Engineer: The target is FlaF, the flagellar biosynthesis regulatory protein from Magnetospirillum, and the binder is a small helical protein. The site is awkward: greasy patches sit among acids and bases, so a binder has to bury oil and match charge at the same time. These are the chains we start from.

Target: MTVNAYDQTQRDMSTGRAVEARALSRCAIALNDAMTSKEPEALYDAVSLNYRLWLLFYSEIEKNQVDLPPQIRNNVIALASYVVSSAPRAFSGETKVLETLININRNIAAGLMETPPGAAKAAPATQPGEQVPFQSTMA

Starting binder: MTPEERFERLLDGIPVDAAKGRRFQEEVVRILREIGSPEARRALEEIRRVRAEYPDDPLIAAILELRLLSRVLAAR

Modelled complex:
């Protein structure tokens, strides 16, 4: 049974991956709205929500409580480190950091919505070319 | 409205503040009580633990509550 939309809908209902993808997307929207509005409370709220969401994901991966494709797992671990290390700059409203967090959330959400069998991930934009991202992109 | 349709609406309204978090949780609880299965009763017990563990994180609590609801819906 390989009808993609039908199969993905059933997996999302049974595994909760739609929940994670939707939460990441919602945090990306909140970060973008805060960046655009420049309101300090919206910024604090959006950055705080994103920070806590990534700590949850990292904790679950560290405890082997989530069955994720290896590339997604490795990306989540590395990106959680970035989220933690960039937090002071994100809370201060640095646009480059906020844009990076938005893109991270969108890319991971897209990866979570893809099924492992027979469905190739087609979003390579952030994975292989980011060997330098955390040390050298901390502006 | 079917429980699955209500689940999708909850996905679109994941809360960012405590007041929305309480309304969100109330809807999850209502759906679970209407289902009434053994899985739903266990999920209701776990929701109490989720709120105790994450009292200041309505987003995190909502994610965990939705995961519980999703499993109950899939078990039907």

How does the starting binder meet that mixture?

Analyst: Its first helix sets Glu8 and Asp12 against the target's Arg22, with Leu11 against target Val19 and Arg22. In the loop that follows, Ile14 lies on target Arg22 and Ala23. The last helix brings Ile60, Ile63, Leu66 and Leu73 to the target's oily side chains, while its Arg67 pairs with target Glu20 and Glu60. Everything here, structures and verdicts alike, is a model's computed opinion of the interface; nothing has been measured at the bench.

Engineer: The first mutant combines Ala18Pro and Ser70Lys. Binder Ala18, in the second helix, has no steady target contact. Binder Ser70, near the end of the last helix, only grazes target Ser14 and Gly16. What does the pair do?

Analyst: It is predicted to bind better, by a plain margin, and becomes the current lead. Lys70 now lies along target Met13, and its side chain hydrogen-bonds to the backbone of target Gly16. Pro18 still meets nothing on the target. The longer, polar-tipped lysine plausibly helps, but the substitutions came together, so neither can claim the gain.

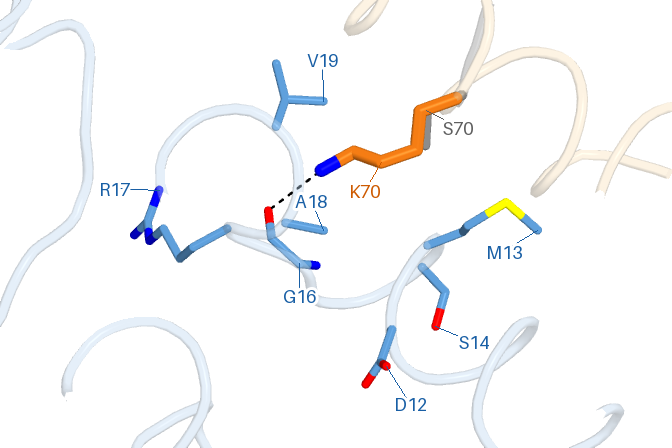
Ser70Lys in close-up, with the old side chain gray, the new one orange and target residues including Met13, Gly16 and Val19 blue. Each close-up shows one of several predicted models, with close polar atoms joined by dashes; some don't hold up in repeat predictions, and the text doesn't count them.

Engineer: Now Lys70Arg on that lead. The binder's lysine touches target Met13 and bonds to the Gly16 backbone. Does a different positive side chain matter?

Analyst: Hardly: the mutant is computed to be about as favorable as the current lead, which stays unchanged. Arg70 leans on target Gly16 and Val19 instead of Met13, and the hydrogen bond is no longer seen. Both side chains are long and positively charged, which may be why the exchange is nearly neutral.

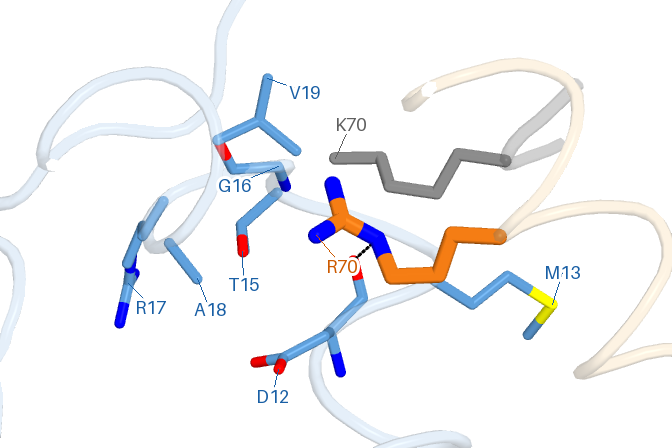
Lys70Arg in close-up, near target Met13, Gly16 and Val19.

Engineer: Next, Leu59Ala, at the start of the binder's last helix. Leu59 rests against target Leu49. What happens when most of that side chain goes?

Analyst: This substitution is computed to be far more favorable, so Ala59 joins the current lead. Ala59 itself only brushes target Leu49 and Arg52. Around it, binder Ile14 now reaches target Arg26, Val16 reaches target Asp45, and Arg67 reaches target Val19, though Ile60 lets go of target Leu56. A likely reading is that the smaller residue lets its neighbors settle closer.

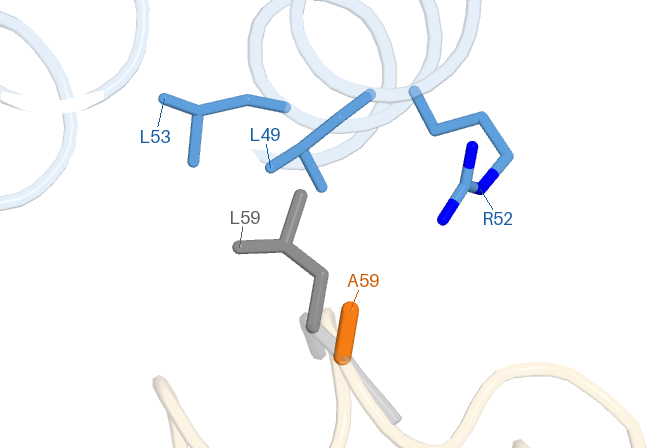
Leu59Ala in close-up, with target Leu49, Arg52 and Leu53.

Engineer: Take Ile14Gln with Leu66Trp. In the lead, binder Ile14 covers target Arg22, Ala23 and Arg26, and its backbone bonds to Arg26. Binder Leu66, in the last helix, sits on target Val19.

Analyst: The pair is predicted to bind far worse, and the lead stands. The model can't place the mutant with confidence, so there are no new contacts to read. Gln14 is more polar than isoleucine and Trp66 much bulkier than leucine; either could be at fault, and this mutant can't say which.

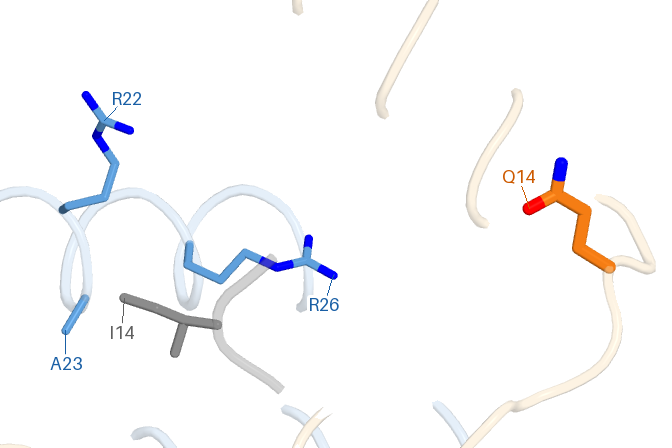
Ile14Gln laid onto the earlier design's pose, near target Arg22, Ala23 and Arg26.

Engineer: What about Glu53Asp plus Leu73Asn? Binder Glu53, in the third helix, has no steady partner, while Leu73, near the binder's tail, covers target Met13.

Analyst: Computed to be far less favorable, this mutant is dropped. Asn73 loses target Met13, Asp53 still touches nothing, and the binder moves on the surface, with Lys70 leaving target Val19. A polar side chain is a poor match for methionine, which makes Asn73 the likelier culprit, though the pairing leaves that unproven.

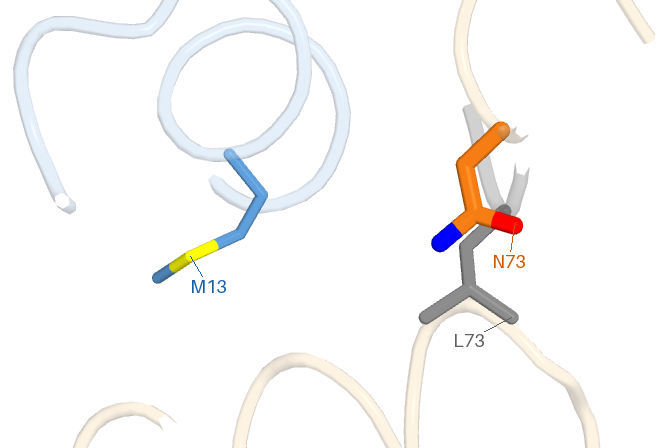
Leu73Asn in close-up, with target Met13.

Engineer: Leu64Ala is a single substitution in the last helix, where binder Leu64 presses on target Leu56. Could trimming help here too?

Analyst: No; the mutant is predicted to bind far worse, and Leu64 stays. Ala64 has no steady target contact, and Lys70 again loses target Val19. The probable cost is the greasy contact with Leu56, which alanine is too short to keep.

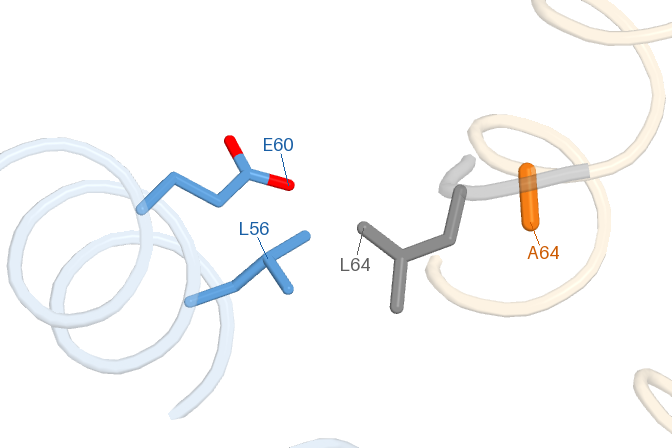
Leu64Ala in close-up, with target Leu56 and Glu60.

Engineer: Then Glu8Asp with Ile14Leu. In the lead, binder Glu8 pairs with target Arg22 and lies on target Thr9 and Asp12, despite sharing Asp12's negative charge. Ile14 is as described before. Both replacements look mild.

Analyst: Mild on paper, yet the pair is computed to be far less favorable and isn't kept. Asp8 touches nothing steadily. Leu14 keeps only its backbone bond to target Arg26. Binder Pro15 gains target Leu49, while Val16 loses both Leu49 and Asp45. The shorter acid may fall short of Arg22, but the two effects can't be separated.

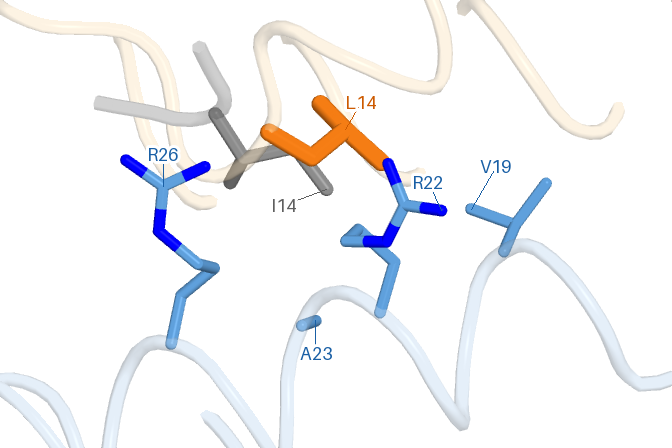
Ile14Leu in close-up, near target Val19, Arg22, Ala23 and Arg26.

Engineer: Ala62Gly sits in the last helix, at a binder position with no steady target contact. Does it register at all?

Analyst: It does: the mutant is predicted to bind better, plainly so, and Gly62 enters the current lead. Gly62 touches the target no more than Ala62 did. The contacts don't explain the gain.

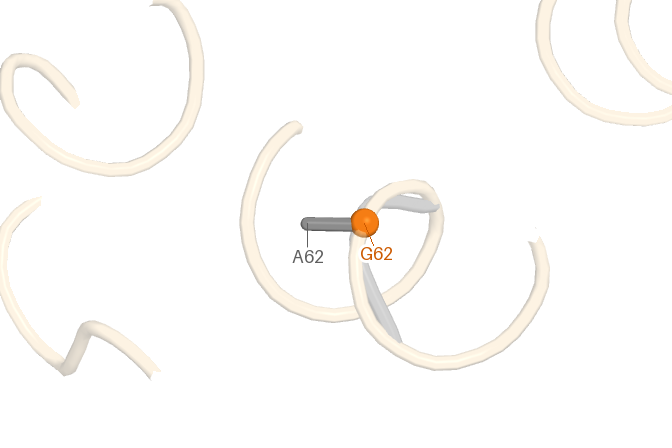
Ala62Gly in close-up, with no target residue near enough to be drawn.

Engineer: Consider Arg67Tyr. Binder Arg67 pairs with target Glu20 and Glu60, lies on Val19 and Glu20, and tolerates the nearby positive charge of target Arg17.

Analyst: The verdict is far worse predicted binding, so Arg67 remains. Tyr67 still lies on target Val19 and Glu20 and hydrogen-bonds to Glu20, but the binder settles in a different position. Tyrosine carries no positive charge to answer the two glutamates, which probably accounts for much of the loss.

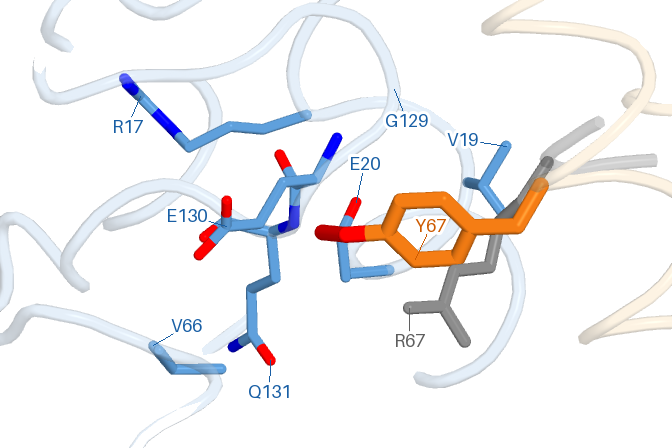
Arg67Tyr in close-up, with target Arg17, Val19 and Glu20 among the residues drawn.

Engineer: Val16Tyr puts a large aromatic in the loop after the first helix. Binder Val16 touches target Asp45 and Leu49. Would more surface pay?

Analyst: Not by this prediction: the mutant is computed to be far less favorable, and the lead holds. Tyr16 does gain contacts, lying on target Arg26, Ala30 and Leu49, with its side chain bonded to the Arg26 backbone. In exchange, target Asp45 is lost, and binder Glu8 leaves target Asp12. Perhaps the ring is simply too big for this spot; the contacts alone don't settle it.

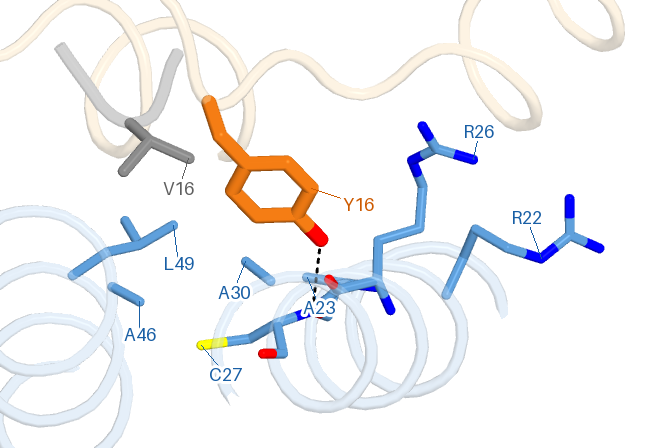
Val16Tyr in close-up, near target Arg26, Ala30 and Leu49.

Engineer: Ile63Lys, then. In the last helix, binder Ile63 sits on target Ala23. Can a charge live there?

Analyst: Apparently not. The mutant is predicted to bind far worse, and the model gives no trustworthy placement for it. A charged side chain where isoleucine met alanine is the likely problem. Ile63 stays in the lead.

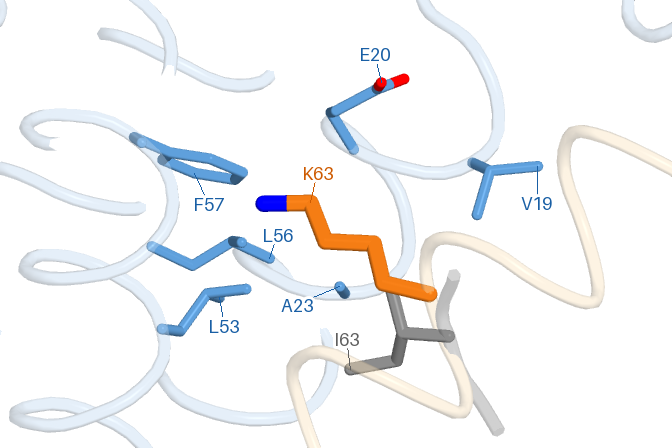
Ile63Lys laid onto the earlier design's pose, near target Val19, Ala23 and Leu53.

Engineer: Back to the third helix with Glu53Ile. Binder Glu53 at most skims target Lys63. What does swapping the acid for an oily residue do?

Analyst: Very little: it is computed to be about as favorable as the current lead, which isn't replaced. Ile53 has no steady target contact. With so little interaction there to begin with, a small effect makes sense.

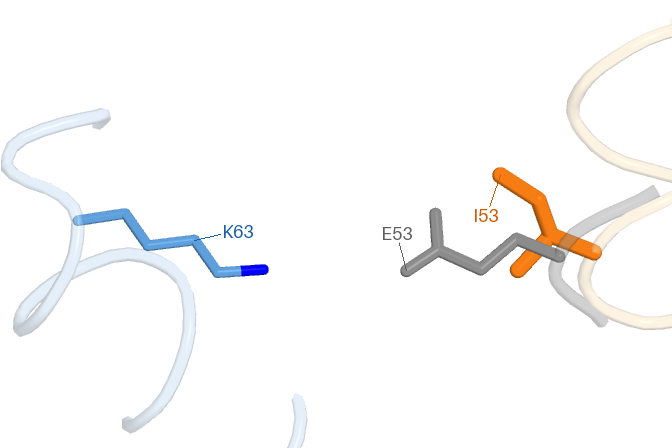
Glu53Ile in close-up, with target Lys63.

Engineer: Ile14Leu returns, now with Leu64His. Binder Ile14 still lies on target Arg22, Ala23 and Arg26, and Leu64 on target Leu56.

Analyst: Together they are predicted to bind far worse, and neither is kept. Leu14 again holds only the backbone bond to target Arg26. His64 just skims target Leu56 and Glu60. Binder Pro15 picks up target Ala23, Arg26 and Leu49, but Glu8 leaves Asp12 and Val16 leaves Asp45. Histidine's polarity probably suits Leu56 poorly; the share owed to Leu14 is unknown.

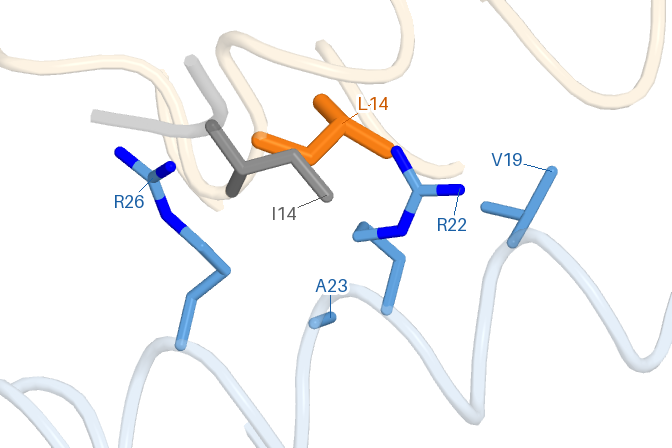
Ile14Leu in close-up, near target Val19, Arg22, Ala23 and Arg26.

Engineer: Leu73Arg tests the tail position alone. Binder Leu73 covers target Met13.

Analyst: It is computed to be far less favorable, with no reliable placement of the mutant. A charged side chain is probably a poor replacement for leucine beside methionine. The lead keeps Leu73.

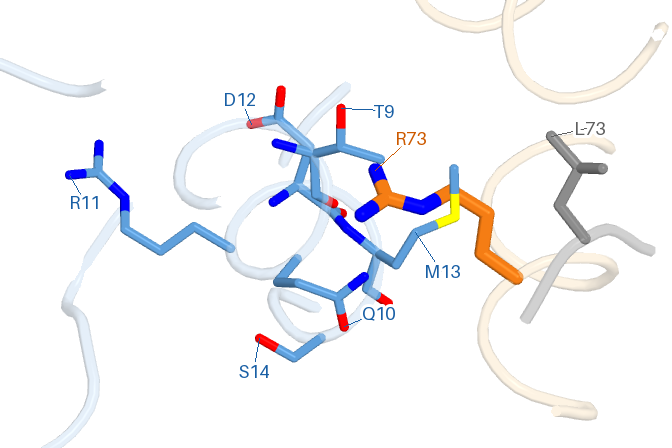
Leu73Arg laid onto the earlier design's pose, near target Asp12 and Met13.

Engineer: Asp57Ser comes with Lys70Leu. Binder Asp57, in the loop before the last helix, forms a salt bridge with target Arg52. Lys70 now lies on target Met13 and Val19, its side chain bonded to the Thr15 backbone.

Analyst: Predicted binding is far worse, and again the model can't settle on a pose. Both substitutions remove a charge, and Asp57's had a clear partner in Arg52. Which loss matters more can't be told, so both original residues stay.

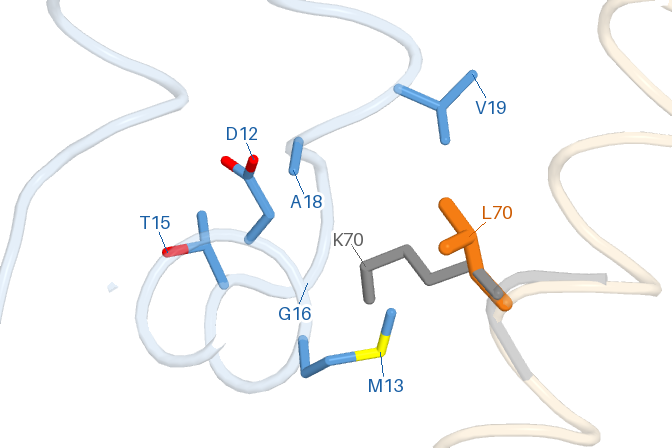
Lys70Leu laid onto the earlier design's pose, near target Met13, Thr15 and Val19.

Engineer: And Tyr54Arg with Ile60Met? Binder Tyr54, in a loop, grazes target Leu56. Ile60, in the last helix, lies on target Leu49, Arg52 and Leu53.

Analyst: The pair is computed to be far less favorable, so the lead is untouched. Yet Arg54 now rests on target Leu56, and Met60 keeps all its old partners and adds Leu56. The contacts don't explain the drop, and the two substitutions can't be told apart.

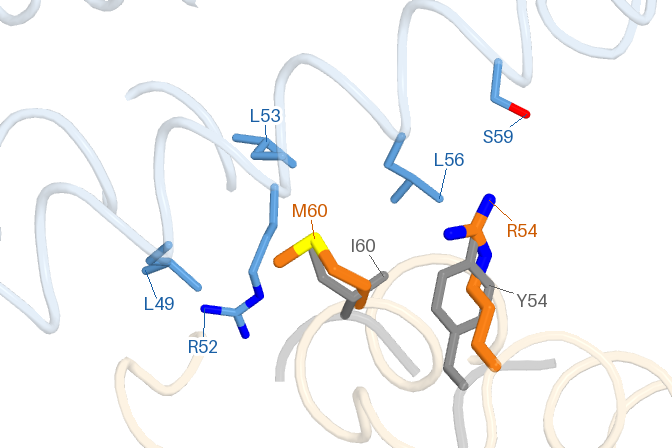
Tyr54Arg and Ile60Met in close-up, with target Leu49, Arg52, Leu53 and Leu56.

Engineer: So which design stands at the end, and what does this target want?

Analyst: The overall best is the starting binder with Ala18Pro, Ser70Lys, Leu59Ala and Ala62Gly, and it is predicted to bind far better than the start.

Best design: MTPEERFERLLDGIPVDPAKGRRFQEEVVRILREIGSPEARRALEEIRRVRAEYPDDPAIAGILELRLLKRVLAAR

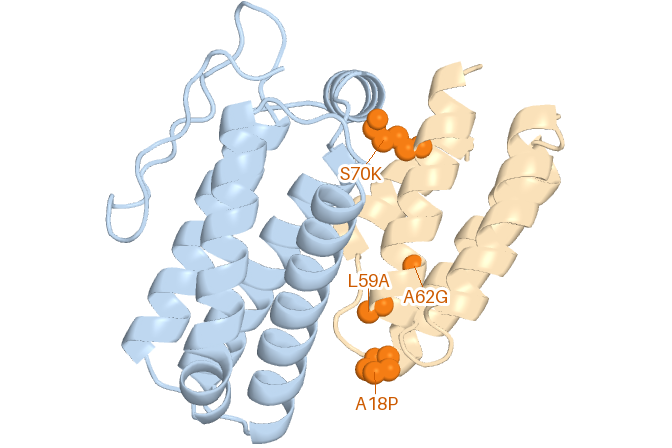
The whole complex, target pale blue and binder pale orange, with side chains that differ from the start as orange spheres.

The predictions favor an oily face on the binder's last helix: Ile63 against target Ala23, Leu64 against Leu56, and Leu73 against Met13. Avoid charge at 63 and 73, and don't shorten 64. Position 67 wants arginine, facing target Glu20 and Glu60. At 70, lysine and arginine score alike in the model's eyes; leucine fared badly, but only alongside the loss of Asp57, whose partner is target Arg52. In the loop, keep Val16 rather than a bulky aromatic.

Keeping Glu8, Ile14, Ile60 and Leu66 is also favored, with less certainty, because their replacements were only tried in pairs. Small residues suit 59 and 62, and more contact isn't always better: Tyr16 gained some and still lost ground.